# Editing a nanobody against a Rhodococcus TetR family protein

The target is a TetR family transcriptional regulator C-terminal domain-containing protein from unclassified Rhodococcus.

Target sequence: MAVFEARRYFEFAAGVFRALIEEGQRSGEIAPDRDPAAMGSLLLNTMMGMQLLARVEEGPDRLHRVIDAAIDSL

Starting nanobody binder, numbered sequentially along its chain: QVQLVESGGGLVQAGGSLRLACIASGRLIFLYDFAWFRQAPGKEREFVAAISAIDGSTYYGESVKGRFTISRDNAKNTVYLQMNRLKPEDTAVYFCAAQPPLFGINTRAEWYRFWGQGTQVTVSS

Co-folded model of the target and the binder:
């Protein structure tokens, strides 16, 4: 995959995560004082890290713990 | 924590159709990717279909592509599997599964965090 095509994909994904955070704020599930752009980028970074770890992990235990922690942070 | 409850299974003749539903409850359901897996007796769970929370993209296992359709109703926190042109080899327990979109769509069952109890689909000839 070319670098600028990868950049475009990641910008799209970050925007989608930001919009999801904003939806949670509208529903009252996510506090309105959270920065949706920053939280969206954090979710994207976590997603990328989990994808790398999944390639080397023997089982899902650590990945599930990271998932639980990420959701709890919201 | 997310809880998943499947419904809509049953007995159907070959060539028929069924629609399964998976009702999700818990916090932040709109963030989750959803998938359907199935398991026939004596076999491992097989990936059937998934729908991405990120962009709504859908993915299908080769054995069901063109016959099954996954869809999602966020207002009802419900995921559907429309199964058309059913065959005896589709007979299985069908499971709904969920993960946060912190993974991409994953066809391996071991990576899904939350699971329903399953609903039986039996296709007779």
């Amino acid at each position: 995959m070319a670098v600028f095509e990868a950049r475009r994909y990641f910008e799209f994904a970050a925007g989608v995560f930001r919009a999801l955070i904003e939806e949670g704020q509208r529903s009252g599930e996510i506090a309105p004082d959270r920065d949706p752009a920053a939280m969206g980028s954090l979710l994207l970074n976590t997603m990328m890290g989990m994808q790398l770890l999944a390639r080397v992990e023997e089982g899902p235990d650590r990945l599930h713990r990271v998932i639980d922690a990420a959701i709890d942070s919201l | 924590q997310v809880q998943l409850v499947e419904s809509g299974g049953g007995l159907v003749q070959a060539g028929g159709s069924l629609r399964l539903a998976c009702i999700a409850s818990g916090r932040l359901i709109f963030l989750y990717d959803f998938a359907w897996f199935r398991q026939a007796p004596g076999k491992e769970r097989e990936f059937v279909a998934a729908i991405s929370a990120i962009d709504g993209s859908t993915y299908y296992g080769e054995s069901v592509k063109g016959r099954f359709t996954i869809s999602r109703d966020n207002a009802k926190n419900t995921v559907y599997l429309q199964m058309n042109r059913l065959k005896p080899e589709d007979t299985a327990v069908y499971f709904c599964a969920a993960q946060p979109p912190l993974f991409g769509i994953n066809t391996r069952a071991e990576w899904y965090r939350f699971w329903g109890q399953g609903t039986q689909v039996t296709v007779s000839s």

All structures and all changes in binding described here are computed predictions, and none has been checked by measurement.

## The CDR3 flank and CDR1 aromatics

Trial 1. What do Leu102→Ser, Glu110→Asp and Arg113→Ser do to the starting binder?

Prediction: They are damaging, so the starting sequence remains the working design. Ser113 hydrogen-bonds to target His64 but cannot replace arginine's salt bridge to target Asp68, and binder positions 102 and 110 lose their faint contacts. The missing charge pair is a plausible cause.

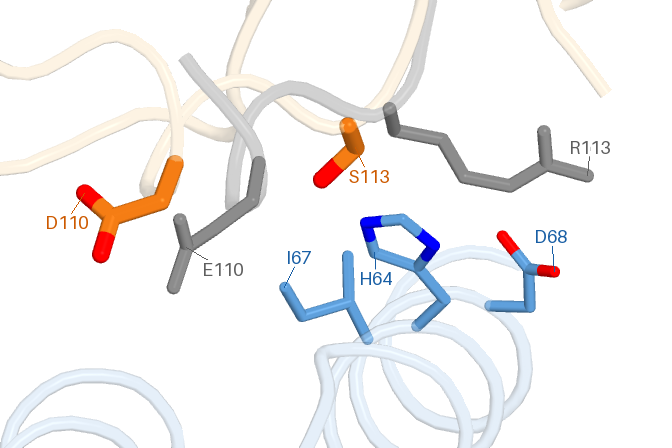
Arg113→Ser and Glu110→Asp, with old side chains gray, new ones orange, and target His64, Ile67 and Asp68 blue. Here and below, any dashes link polar atoms that lie close in one sampled model; the text goes by what most predictions agree on, which may be fewer bonds.

Trial 2. How do Tyr32→Phe and Tyr112→Gln fare?

Prediction: The pair is tolerated but not kept. Phe32 sits more fully against target Ile71, and the backbone of Gln112 hydrogen-bonds to target His64, without a net benefit.

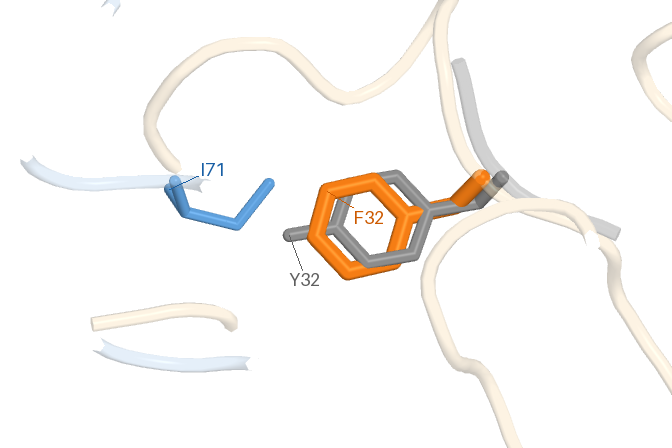
Tyr32→Phe beside target Ile71.

Trial 3. What follows from Phe30→Tyr alone?

Prediction: Predicted binding is stronger, and Tyr30 enters the working design. Phenylalanine lies against target Leu20, Gly24 and Glu29. Tyrosine contacts target Leu20, Glu23 and Gly24, and hydrogen-bonds to the backbone of Leu20 and Gly24. Its hydroxyl probably adds a polar anchor while the ring preserves the packing.

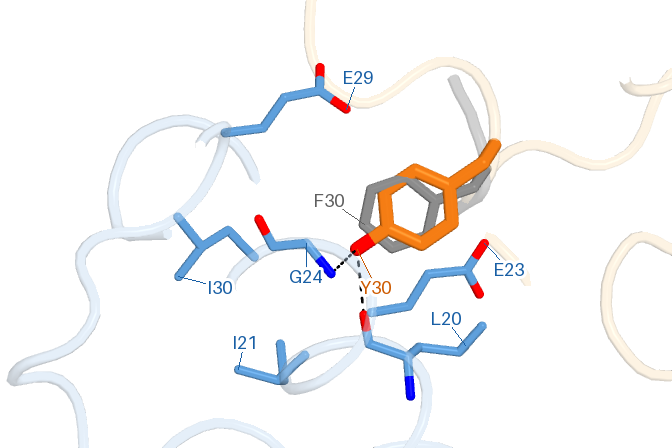
Phe30→Tyr among target Leu20, Glu23, Gly24 and Glu29.

## The CDR3 tip and flank

Trial 4. What is the effect of Gly26→Arg with Phe103→Lys?

Prediction: Predicted binding is weaker, and both are dropped. Arg26, in CDR1, only grazes target Ile71 and Asp72. Phe103 covers target Phe12, Ala13, Val16 and Phe17, whereas Lys103 moves to target Tyr9 and Gln51. A charge likely suits this nonpolar region poorly.

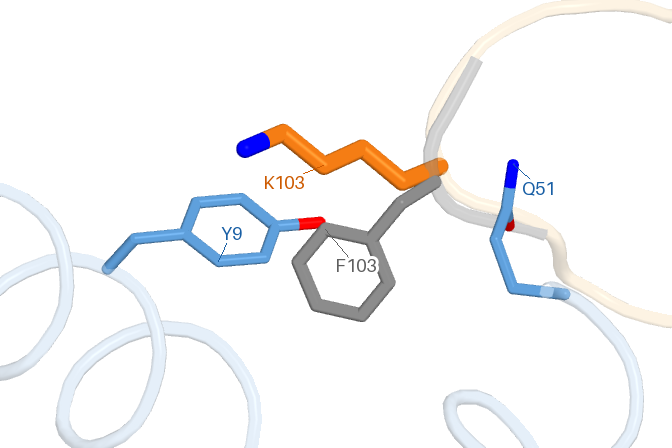
Phe103→Lys near target Tyr9 and Gln51, with the old binder overlaid on the new pose.

Trial 5. What about Phe103→Glu with Trp111→Tyr?

Prediction: The pair is damaging and is discarded. Glu103 leaves the same nonpolar patch for target Ile67, while position 111 trades target Ala54 for Gly59, Pro60, Leu63 and His64. Charge at 103 is again a suspect, though neither trial isolates it.

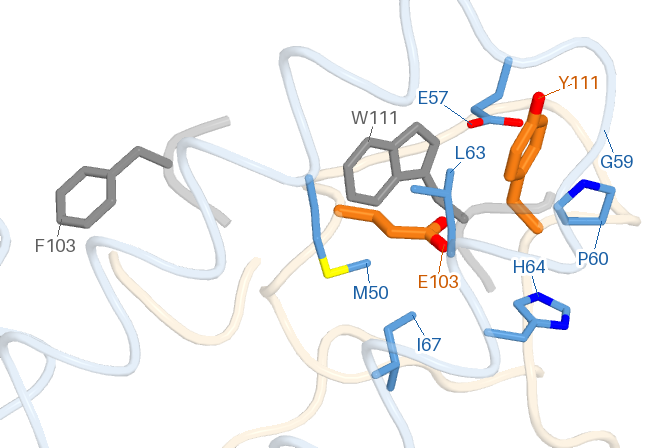
Trp111→Tyr and Phe103→Glu with target Gly59, Pro60, Leu63, His64 and Ile67.

Trial 6. How does the binder respond to Glu110→Asn and Trp111→Phe?

Prediction: The edits are advantageous, and both are kept. Position 110 still meets target Pro60 and His64, and position 111 still rests on target Ala54, so the contacts do not explain the gain. Removing a negative charge near target Glu57 and Glu58 may help.

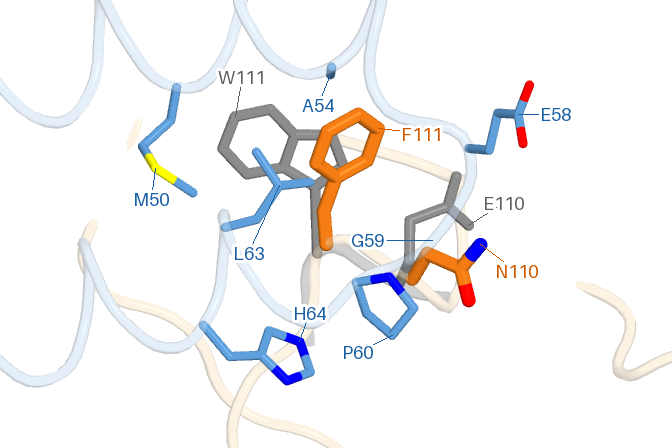
Trp111→Phe and Glu110→Asn with target Ala54, Glu58, Pro60 and His64.

## Around the edges of the loops

Trial 7. What comes of Ala53→Val and Ala109→Pro?

Prediction: Predicted binding weakens, so neither stays. Neither alanine has a steady partner. Val53, in CDR2, now reaches target Leu20, while Pro109 stays out of contact. Binder Tyr30 loses its hydrogen bond to that same leucine, so the new contact may come at a neighbor's expense.

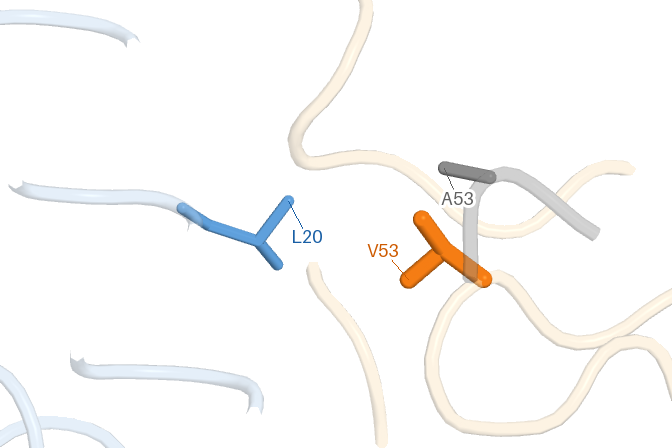
Ala53→Val beside target Leu20.

Trial 8. What does Arg27→Met do on its own?

Prediction: It is severely damaging and is rejected. Arg27, in CDR1, hydrogen-bonds to the backbone of target Glu29 and Leu74. With methionine, the binder cannot be placed reliably. This uncharged side chain cannot donate such bonds, which suggests that an anchor is lost.

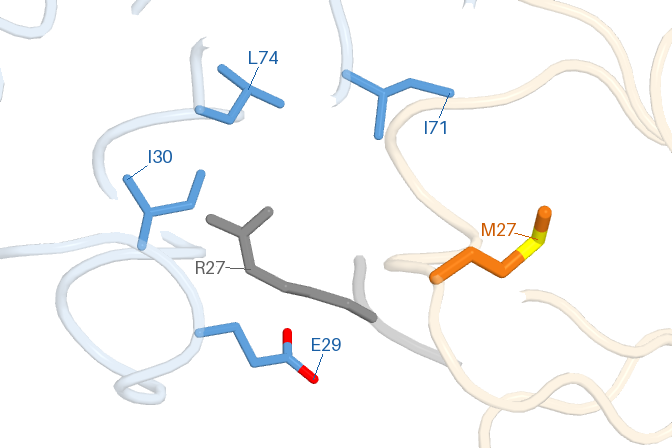
Arg27→Met with target Glu29, Ile30, Ile71 and Leu74.

Trial 9. How do Ser52→Ala, Gly104→Phe and Tyr112→Val fare together?

Prediction: Predicted binding is stronger, and all three join the working design. Gly104 has no steady partner, but Phe104 leans on target Gln51 and bonds to it through its own backbone. Position 52 stays out of contact, and position 112 keeps its backbone bond to target His64. The pose also shifts: binder Arg27 and Leu28 reach target Ile71, and Tyr30 now bonds to target Glu29. Phe104 may contribute, but no single edit can take the credit.

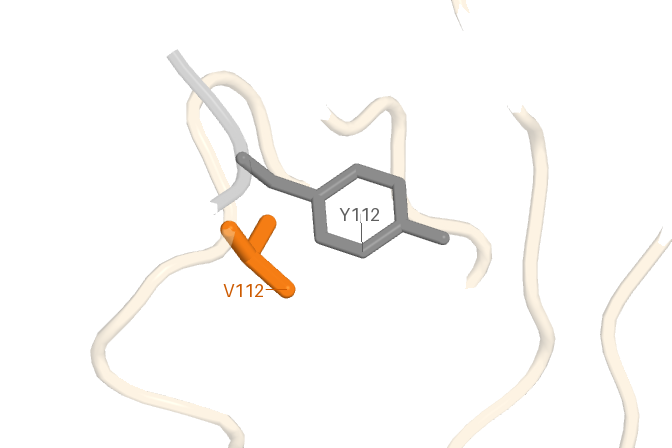
Tyr112→Val, with no target residue near enough to draw.

Trial 10. What happens with Ile29→Val?

Prediction: It is tolerated, and the working design stands. Neither side chain at this CDR1 position steadily touches the target, which probably explains the indifference.

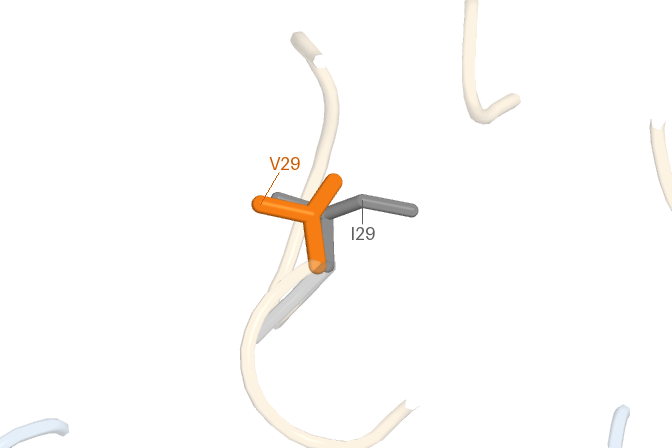
Ile29→Val, with no target residue within drawing range.

Trial 11. What is the result of Phe104→Gly, Asn110→Glu and Phe111→Trp?

Prediction: Predicted binding is far weaker, and these reversions are discarded. Gly104 only brushes target Gln51, and Glu110 loses asparagine's hydrogen bond to the backbone of target Glu58. Trp111 retains most of phenylalanine's contacts, so positions 104 and 110 seem the likelier causes.

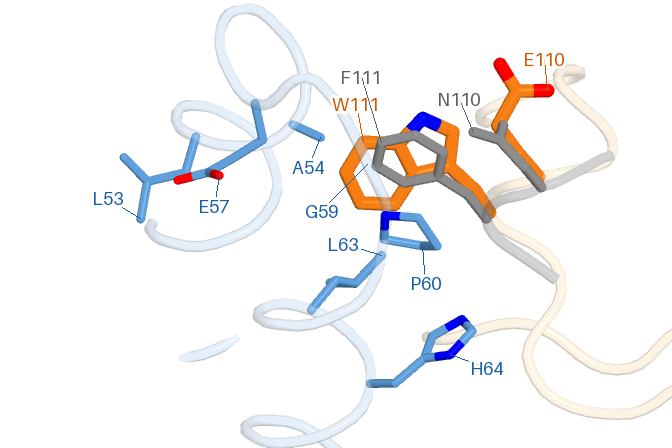
Phe111→Trp and Asn110→Glu with target Ala54, Gly59, Pro60, Leu63 and His64.

## CDR1 and the nonpolar center

Trial 12. What do Arg27→Lys and Phe103→Leu do?

Prediction: Predicted binding is about the same, and neither is adopted. Lys27 keeps the bond to the backbone of target Ile71, though not those to Glu29 and Leu74. Leu103 holds target Tyr9 and Gln51 but gives up Leu44, Met47 and Met48. Retaining a positive donor at 27 and a nonpolar group at 103 may be enough.

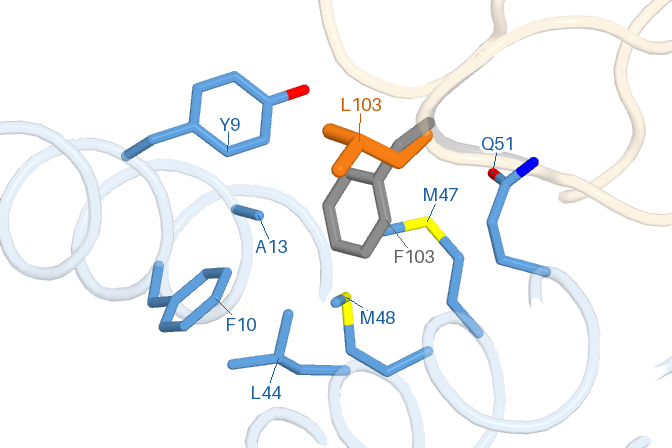
Phe103→Leu with target Tyr9, Leu44, Met47, Met48 and Gln51.

Trial 13. What follows from Tyr30→Phe with Val112→Tyr?

Prediction: The pair is highly damaging and is dropped. Phe30 touches target Glu29 but lacks the hydroxyl to bond with it, while Tyr112 keeps the backbone bond to target His64. The pose shifts, and binder Arg27, Leu28 and Leu31 lose target Ile71. This fits the benefit of Tyr30 in trial 3, although bulk at 112 may also matter.

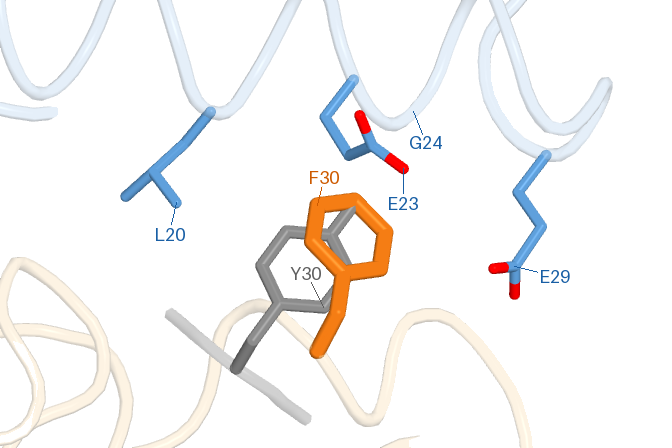
Tyr30→Phe with target Leu20, Glu23, Gly24 and Glu29.

Trial 14. How does Pro100→Ile fare?

Prediction: Predicted binding is much weaker, so proline stays. Pro100, in CDR3, nestles against target Met50, Leu63 and Ile67, whereas isoleucine meets Met47 and Ile67. CDR1 also loses contacts with target Ile67 and Ile71. Both residues are nonpolar, so proline's rigid ring probably matters for loop shape.

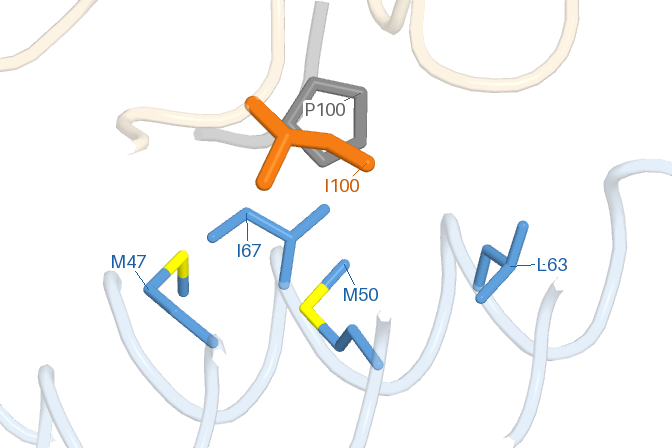
Pro100→Ile with target Met47, Met50, Leu63 and Ile67.

Trial 15. What about Leu28→Val and Leu102→Pro?

Prediction: They are severely damaging, and both leucines remain. Val28 keeps its backbone bond to target Glu29 and its contact with Ile30, but no longer reaches Ile71 or Leu74. Pro102 exchanges target Met50 and Gln51 for Met47. Shorter reach at 28 or a constrained backbone at 102 could be responsible.

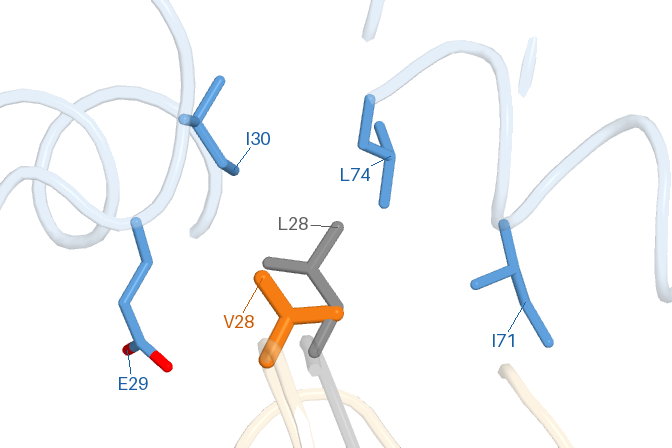
Leu28→Val with target Glu29, Ile30, Ile71 and Leu74.

Trial 16. What is the effect of Tyr30→Trp, Ala53→Asp and Ile54→Val?

Prediction: Predicted binding is far weaker, and none is kept. Trp30 still bonds to target Glu29 and spreads over more surface, but binder Arg27 and Leu28 lose their bonds to that glutamate. Asp53 skims target Leu20. Ile54 spans target Ala13, Val16, Phe17 and Met47, while valine reaches only Val16. Crowding, a charge beside leucine and lost nonpolar contact are all possible causes.

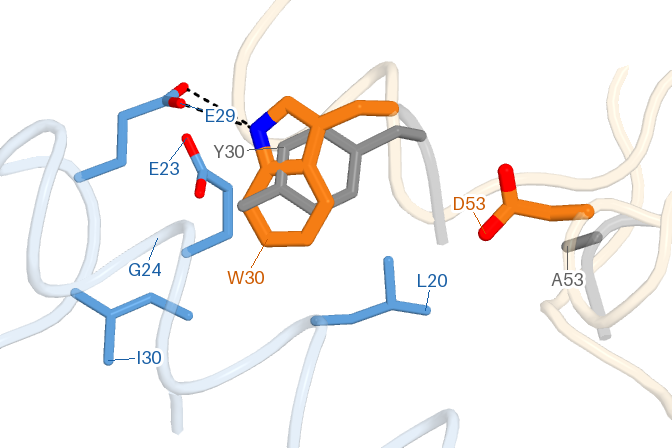
Tyr30→Trp and Ala53→Asp with target Leu20, Gly24, Glu29 and Ile30.

## Along CDR3

Trial 17. What does Gln99→Thr change?

Prediction: The edit is neutral and is not carried forward. Neither residue makes a lasting target contact, in contrast to the neighboring binder Pro100.

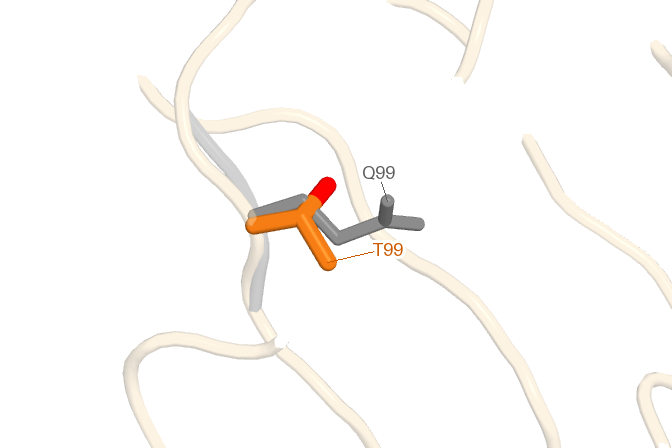
Gln99→Thr, with no target residue close enough to show.

Trial 18. How do Tyr32→Trp, Leu102→Val and Phe111→Leu fare?

Prediction: The set is damaging and is left out. Trp32 keeps target Ile67 and Ile71, but Val102 loses target Met50. In a shifted pose, Leu111 touches target Met50, Gln51 and Ala54, leaving phenylalanine's contacts between Glu58 and His64. An aromatic ring may fill that site better.

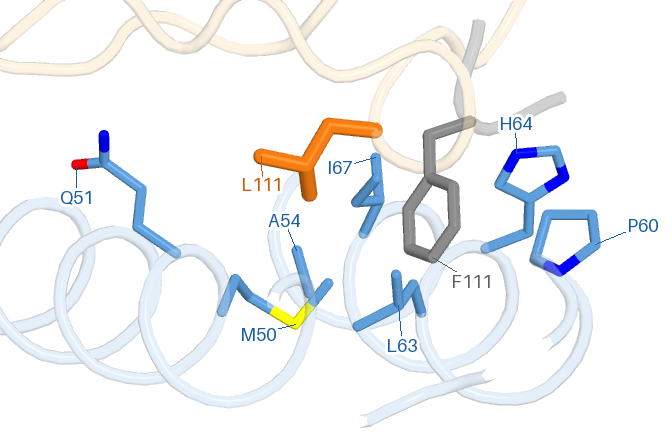
Phe111→Leu with target Met50, Gln51, Ala54, Pro60, Leu63 and His64.

## What the target wants from a binder

The best design carries Phe30→Tyr, Ser52→Ala, Gly104→Phe, Glu110→Asn, Trp111→Phe and Tyr112→Val. Its predicted binding is far stronger than that of the starting binder, and its interface is modelled with confidence.

Final sequence: QVQLVESGGGLVQAGGSLRLACIASGRLIYLYDFAWFRQAPGKEREFVAAIAAIDGSTYYGESVKGRFTISRDNAKNTVYLQMNRLKPEDTAVYFCAAQPPLFFINTRANFVRFWGQGTQVTVSS

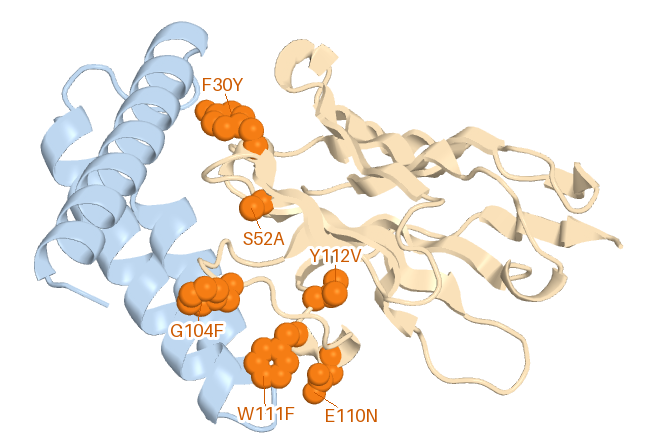
The final complex, with the target pale blue, the binder pale orange, and side chains that differ from the start as orange spheres.

In CDR1, the predictions favor a positive hydrogen-bond donor at 27, leucine at 28 reaching target Ile71 and Leu74, and tyrosine at 30 beside target Leu20 and Glu29. Across the center, they favor nonpolar binder residues: Ile54, Pro100, Leu102, and phenylalanine or leucine at 103. Further along CDR3, they favor Phe104 against target Gln51, neutral Asn110 and aromatic Phe111 by the target's Glu58 loop, Val112, and Arg113 paired with target Asp68.

The predictions argue against methionine at 27, phenylalanine at 30 and isoleucine at 100, each supported by a single-edit comparison. Less directly, grouped edits argue against charge at 103, glutamate at 110, and shorter side chains at 28, 54, 102 and 113.